The target is a peptide ABC transporter substrate-binding protein from a Gammaproteobacteria bacterium: MVVIKKSDWIKFKAVKKQALEKFCTNALAEFEATIHDESLSKHERYLKLYSSVQETDKKLGQIFNGLSRSRASWQMMMIRAEGLVEDEALEEMSEAFREQSTQIRWEDN

The starting binder is a nanobody: QVQLQESGGGLVQAGGSLRLSCAASGSAIKNAVMTWYRQAPGKQREWVATMFFNGRLKYASSVEGRFTLSRDNAKNTVYLQMNSLKPEDTAVYYCNLSRDGKSYWGQGTQVTVSS

The predicted pose of the binder on its target:
């Protein structure tokens, strides 16, 4: 894997910080939905909230843990797959980095 | 400044359909978490449905299968298609936009379902 250019690395660090805030915004929206879910008892909401926080924290670690140039492409790929980066920020990256961080999918041919 | 305008409410017979709209200005909805809530007189605010950043959708169990969220990014508008309406769906429906640690609310649109 080609080492990320310094200019892309600086921009990637900013993108990662922004993506973490977006991830947390999604998580907090899910927690608020649970708190206001009138189809659940108070105890059920408590238990669901507890498990949702644990699951969300695990996913946060999988996407955002570690800050290294060697991981940047993988982390950006996951950030893009989760919809956590704006198009404008992607346009500021080099074409090479955008291609390295493109989501890989299994698709029918 | 972010503003939200709900529309599409009204009076409908049970079993009928309505489509609510939430038009946003001052912020692109593709960059926000969009949520519908509802509140009937004398009751607590109830979560209805959420559209997350990645396009994932979640619905309260009381509306799942009957309500559908969608969006039109070009019109900066979120829609709530409400089918098979029941009198229990009678409420003021509020749109919420959440981004960057801030939350914005519309003024609401009244939905009344007669039996």
């Amino acid at each position: 894997m080609v080492v990320i250019k310094k200019s892309d690395w600086i921009k990637f660090k900013a993108v990662k910080k922004q993506a973490l805030e977006k991830f947390c915004t999604n998580a907090l929206a899910e927690f608020e939905a649970t708190i206001h879910d009138e189809s659940l008892s108070k105890h059920e909401r408590y238990l669901k909230l507890y498990s949702s926080v644990q699951e969300t924290d695990k996913k946060l670690g999988q996407i955002f843990n570690g800050l290294s140039r060697s991981r940047a492409s993988w982390q950006m790929m996951m950030i893009r797959a989760e919809g956590l980066v704006e198009d404008e920020a992607l346009e500021e990256m080099s074409e090479a980095f955008r291609e390295q961080s493109t989501q890989i999918r299994w698709e029918d041919n | 400044q972010v503003q939200l305008q709900e529309s599409g409410g009204g009076l409908v017979q049970a079993g009928g359909s309505l489509r609510l709209s939430c038009a946003a200005s001052g912020s692109a909805i593709k960059n926000a978490v969009m949520t519908w809530y509802r509140q009937a007189p004398g009751k607590q605010r109830e979560w209805v449905a959420t559209m997350f950043f990645n396009g994932r959708l979640k619905y309260a169990s009381s509306v799942e299968g009957r309500f559908t969220l969608s969006r039109d990014n070009a019109k900066n508008t979120v829609y709530l298609q409400m089918n098979s309406l029941k009198p229990e769906d009678t409420a003021v429906y509020y749109c919420n936009l959440s981004r960057d640690g801030k939350s914005y609310w519309g003024q609401g649109t009244q939905v009344t379902v007669s039996s």

Residues are numbered sequentially along each chain, not by an antibody scheme. All structures and binding effects here are evaluated in silico, and none is measured.

The site is mostly helical and rich in acidic residues. Along the target's helix from E21 to H36, the binder's V33, F52 and F53 cover K22, T25, N26, A29 and E30, and the binder's K58 forms a salt bridge with E30. The nanobody framework holds the end of that helix and the loop beyond it, with its W47 lying against the target's A33, H36 and D37. Beside the helix, the binder's N31 and R99 meet the target's E86. Each variant is compared with the template, meaning the best design so far, and every mutation is in the binder.

F52I replaces a CDR2 ring that lies across the target's N26, A29 and E30. The mutation is predicted to be very harmful, and the model can no longer place the nanobody reliably. Isoleucine is still hydrophobic, but it is shorter and branches near the backbone, so it probably cannot cover the helix as a flat ring does.

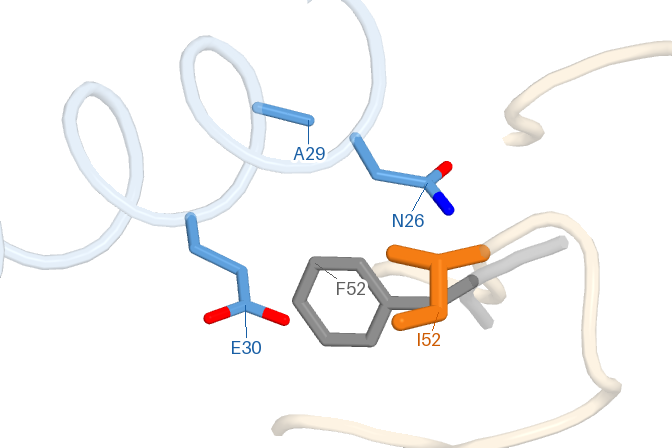
F52I beside target N26, A29 and E30, with the old side chain in gray, the new one in orange and target residues in blue. Only one of the repeated predictions is pictured each time, with dashes for its possible hydrogen bonds; the text goes by what most predictions agree on, which may be fewer bonds.

F53Y adds a hydroxyl to the next ring, which rests against the target's K22, T25 and N26 while its backbone hydrogen-bonds to N26. The modelled interface improves, and this variant becomes the template. Y53 keeps those contacts and also reaches the target's L84. Elsewhere the binder's V33 loses the target's T25, and the binder's D100 gains a salt bridge with K22, although D100 now sits near the like-charged target E86 and the binder's R99 near K22. The longer side chain may help by spanning the helix and the neighbouring loop.

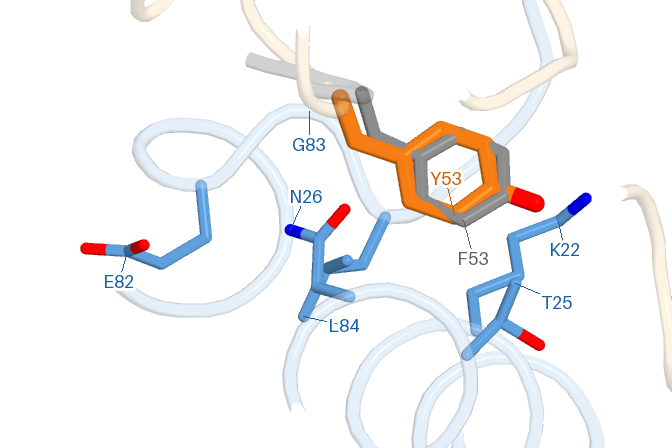
F53Y among target K22, T25, N26 and L84.

G101L puts a bulky hydrophobic side chain on a CDR3 glycine that only grazes the target's T25. Predicted binding is much weaker, with no dependable arrangement of the complex. Glycine takes little room and allows backbone angles that other residues resist, and the loop may need either property.

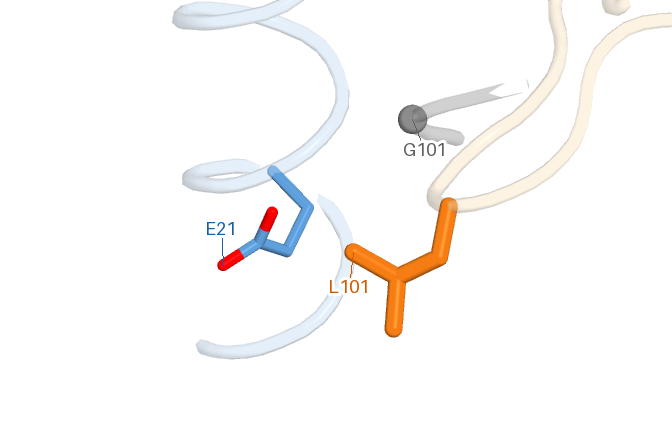
G101L near target E21.

Y53H swaps the tyrosine that touches the target's K22, T25, N26 and L84 for a smaller, more polar ring. The result is a large predicted loss. H53 keeps K22 and N26, including the backbone hydrogen bond, but gives up T25 and L84. The binder's V33 regains T25, while its N54 loses contact with the target's E82 and its D100 loses the bridge to K22. Aromatic character alone seems insufficient without the surface of a six-membered ring.

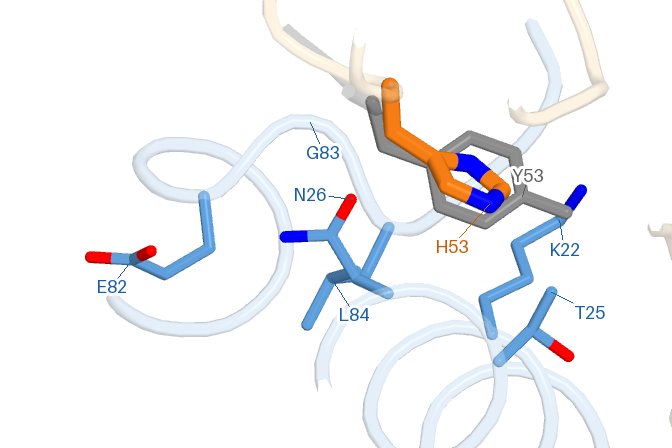
Y53H among target K22, T25, N26 and L84.

G101R gives the glycine beside the target's T25 a long, positive side chain. Predicted binding is reduced, though less than with leucine. R101 finds no lasting partner, even with the target's E21 in the vicinity. Both substitutions fit the idea that this position needs to stay small or flexible.

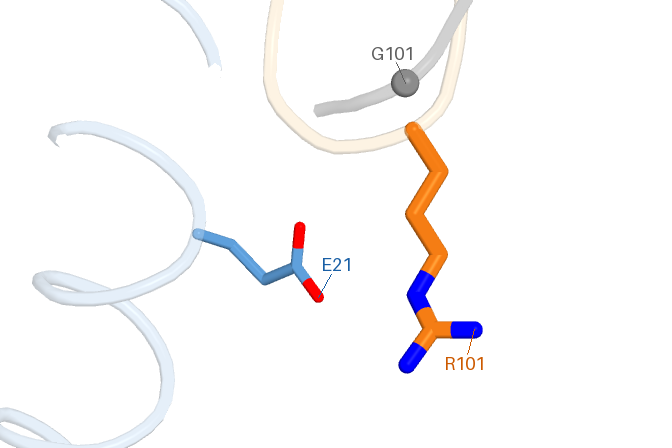
G101R near target E21.

D100S removes a CDR3 charge that pairs with the target's K22 but also lies close to its negative E86. The modelled interface deteriorates. S100 only brushes the target's E21 and T25. The binder's Y53 loses L84, its N54 loses E82, its V33 picks up T25, and its K30 shifts its salt bridge from the target's D87 to E88. Giving up K22 with little in return probably outweighs any relief from repulsion.

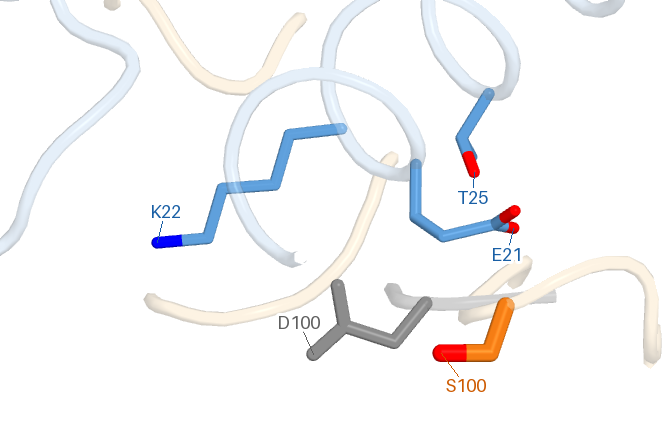
D100S beside target E21, K22 and T25.

Y53K puts a flexible, charged chain in place of the ring that spans the target's K22, T25, N26 and L84. This is predicted to be strongly harmful, and no trustworthy complex emerges. Lysine lacks the ring's broad face and would bring a positive charge toward the target's K22, either of which could explain the result.

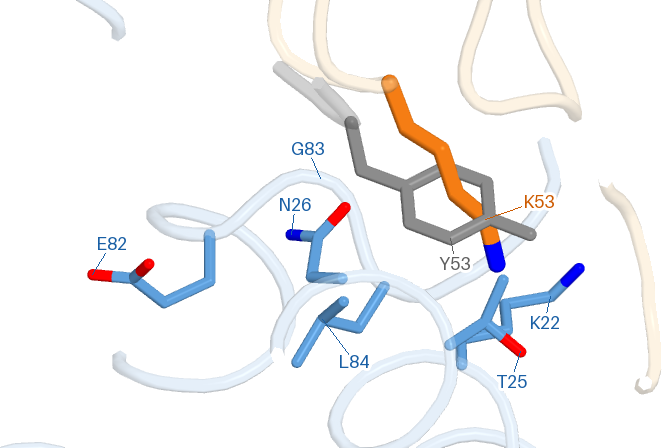
Y53K laid onto the template's pose, among target K22, T25, N26 and L84.

S98A removes a hydroxyl from a CDR3 residue in glancing contact with the target's T25. Predicted binding is essentially unchanged, and the template stays. A98 touches T25 just as lightly, so the hydroxyl appears to contribute little.

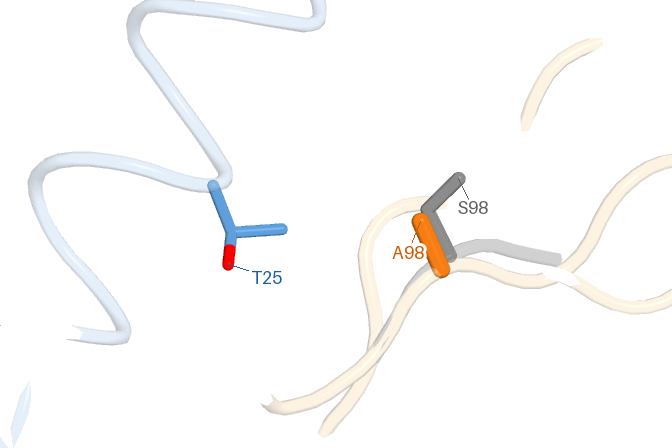
S98A near target T25.

F52V places a small branched side chain where the ring covers the target's N26, A29 and E30. Predicted binding falls sharply, and the model cannot settle on a binding position. Together with F52I, this suggests that the patch needs the size and shape of the ring as well as its hydrophobicity.

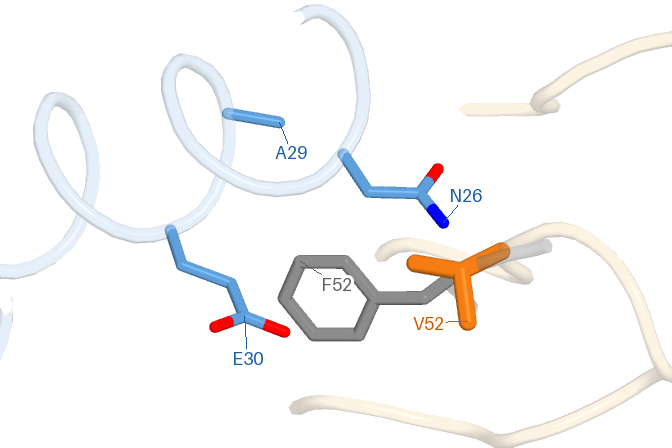
F52V beside target N26, A29 and E30.

D100E keeps the negative charge that lies between the target's K22 and E86 but lengthens the side chain by one carbon. The outcome is a predicted loss. E100 no longer pairs with K22 yet remains near E86, and the binder's K30 loses its bridge to the target's D87. The longer residue seems to keep the repulsion without the attraction, showing how a salt bridge depends on geometry as well as charge.

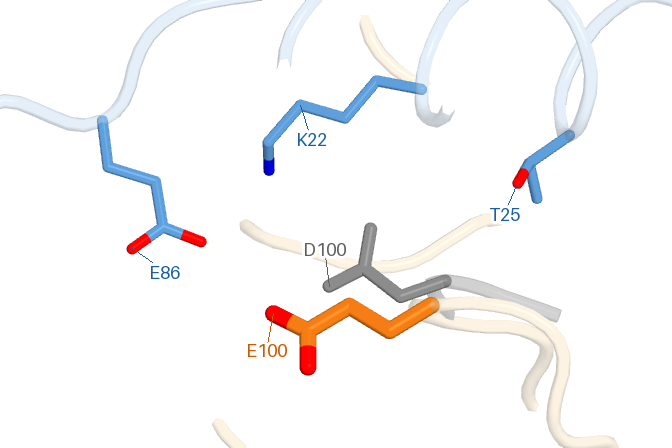
D100E among target K22, T25 and E86.

V33T exchanges a methyl for a hydroxyl on a CDR1 residue that sits against the target's N26. Despite the similar shape, predicted binding is far weaker, and the nanobody's placement becomes uncertain. A hydroxyl shielded from water without a hydrogen-bond partner is costly, which may be the problem here, although the contacts alone do not explain so large an effect.

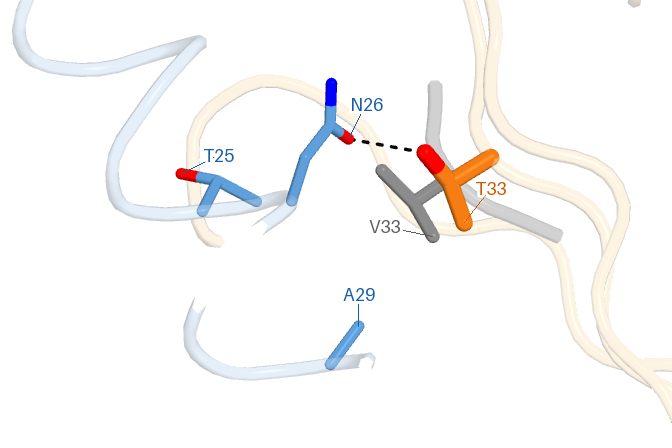
V33T beside target T25, N26 and A29.

D100P replaces the aspartate that bridges to the target's K22, close to E86, with an uncharged residue that restrains the backbone. Predicted binding is improved, and this variant becomes the template, carrying Y53 with it. P100 nestles against the target's E21 and K22. The binder's R99 loses both its bridge to E86 and its unfavorable closeness to K22. Serine also removed the charge and fared worse, so neutrality is not the whole explanation. Unlike serine and glutamate, proline keeps contact with K22, and it may also stiffen the loop in a suitable shape.

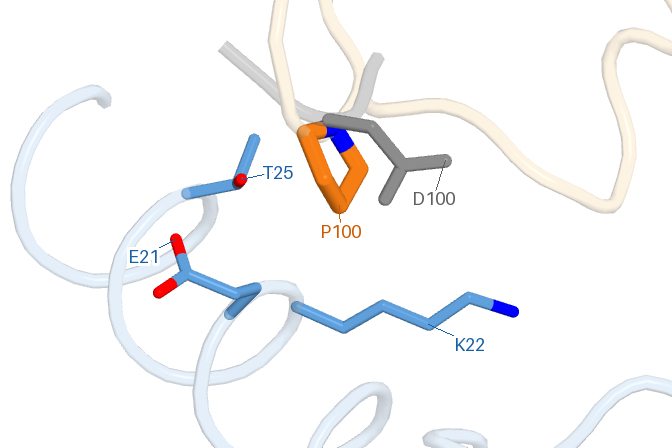
D100P beside target E21, K22 and T25.

R99N shortens and neutralizes a CDR3 arginine that now only skims the target's T25. The mutation is predicted to be harmless but brings no clear gain, so it is not kept. N99 makes the same faint contact. With the bridge to E86 already gone, the arginine apparently has little to do at the interface.

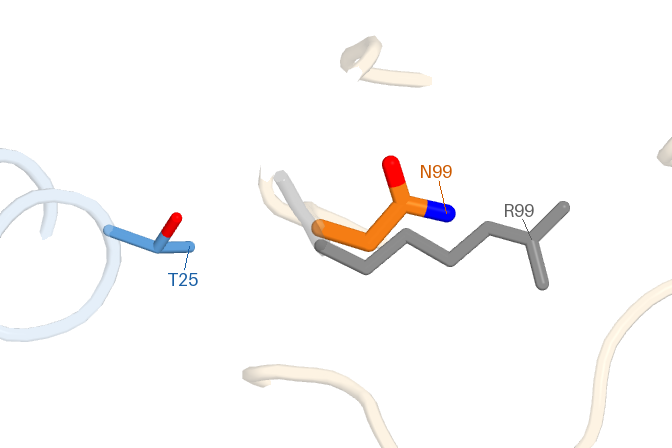
R99N near target T25.

K58E reverses the charge of a CDR2 lysine that leans on the target's E30 and forms a salt bridge with it, while also lying near the target's positive K48. The modelled interface deteriorates severely, leaving no credible docked arrangement. Glutamate would turn the attraction to E30 into repulsion, and any help from K48 seems too small to compensate.

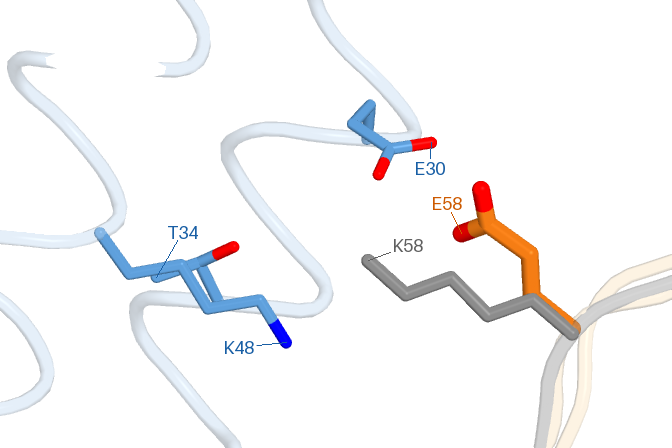
K58E laid onto the template's pose, near target E30, T34 and K48.

N54R brings a long, positive side chain to a CDR2 position that contacts the target's E82. Although the charges look complementary, the predicted loss is large, and the model finds no convincing complex. Arginine may be too bulky here, or it may disturb the turn that positions the binder's F52 and Y53.

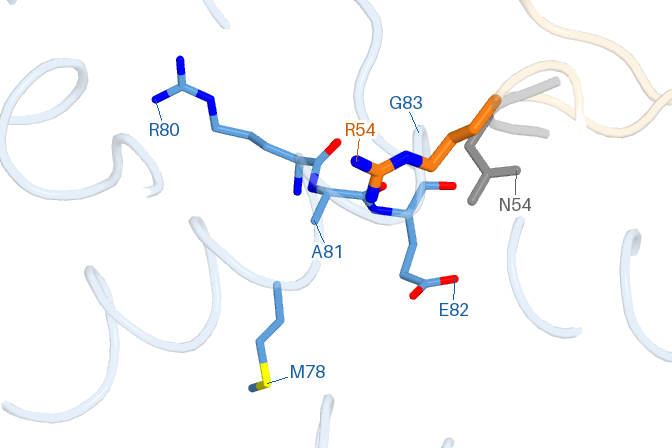
N54R laid onto the template's pose, near target A81, E82 and G83.

A32S adds a hydroxyl to a CDR1 residue that has no consistent contact with the target. Predicted binding stays about the same, and the template is retained. S32 also stays clear of the target, which probably explains why it tolerates a hydroxyl when neighbouring position 33 does not.

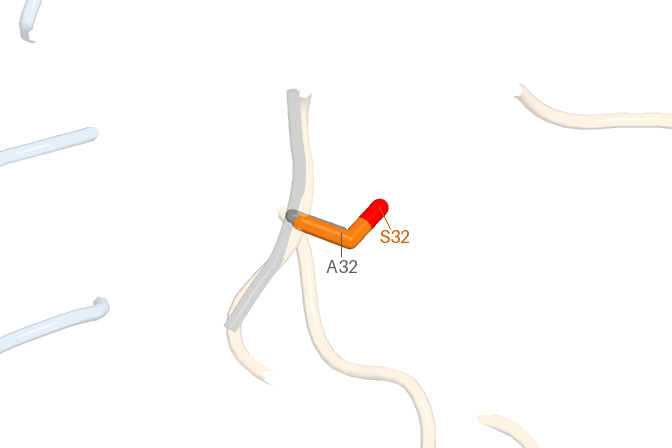
A32S, with no target residue close enough to be drawn.

The best design carries F53Y and D100P. Its interface is modelled with confidence, and its predicted binding is much stronger than that of the starting nanobody. Its sequence is: QVQLQESGGGLVQAGGSLRLSCAASGSAIKNAVMTWYRQAPGKQREWVATMFYNGRLKYASSVEGRFTLSRDNAKNTVYLQMNSLKPEDTAVYYCNLSRPGKSYWGQGTQVTVSS

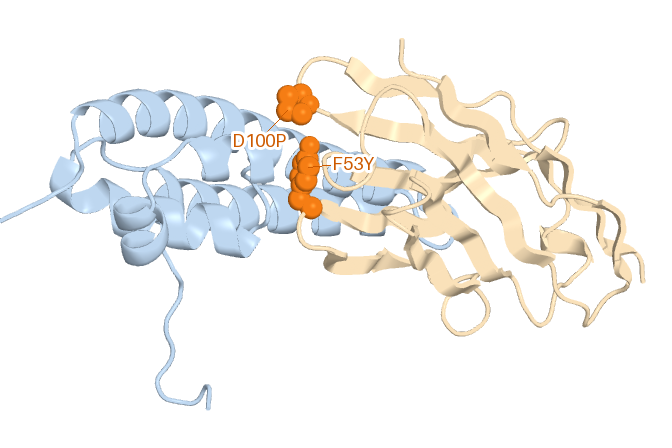
The final complex, with the target in pale blue, the binder in pale orange and the side chains that differ from the start as orange spheres.

For this target, the predictions favor a binder that covers the helix from K22 to E30 with large rings: phenylalanine at binder position 52, and at 53 a tyrosine that also reaches the target's L84. They favor nonpolar valine at 33 against the target's N26, a positive residue at 58 facing E30, and asparagine over arginine at 54 beside E82. In CDR3 they favor proline at 100, against the target's E21 and K22, followed by glycine at 101. The binder's K30 and R56 also form salt bridges with the target's D87 and E30, and framework residues Y37, R45, E46, W47 and S61 hold the region from A33 to S39, but none of these was varied.

Binder positions 32, 98 and 99 accept the changes tried without predicted benefit. The changes to avoid are smaller or charged replacements for the rings, a hydroxyl at 33, a negative charge at 58, serine or glutamate at 100, and bulk at 54 or 101. Although the site is acidic, neither added arginine is predicted to help, so the predictions favor close fit over simply adding positive charge.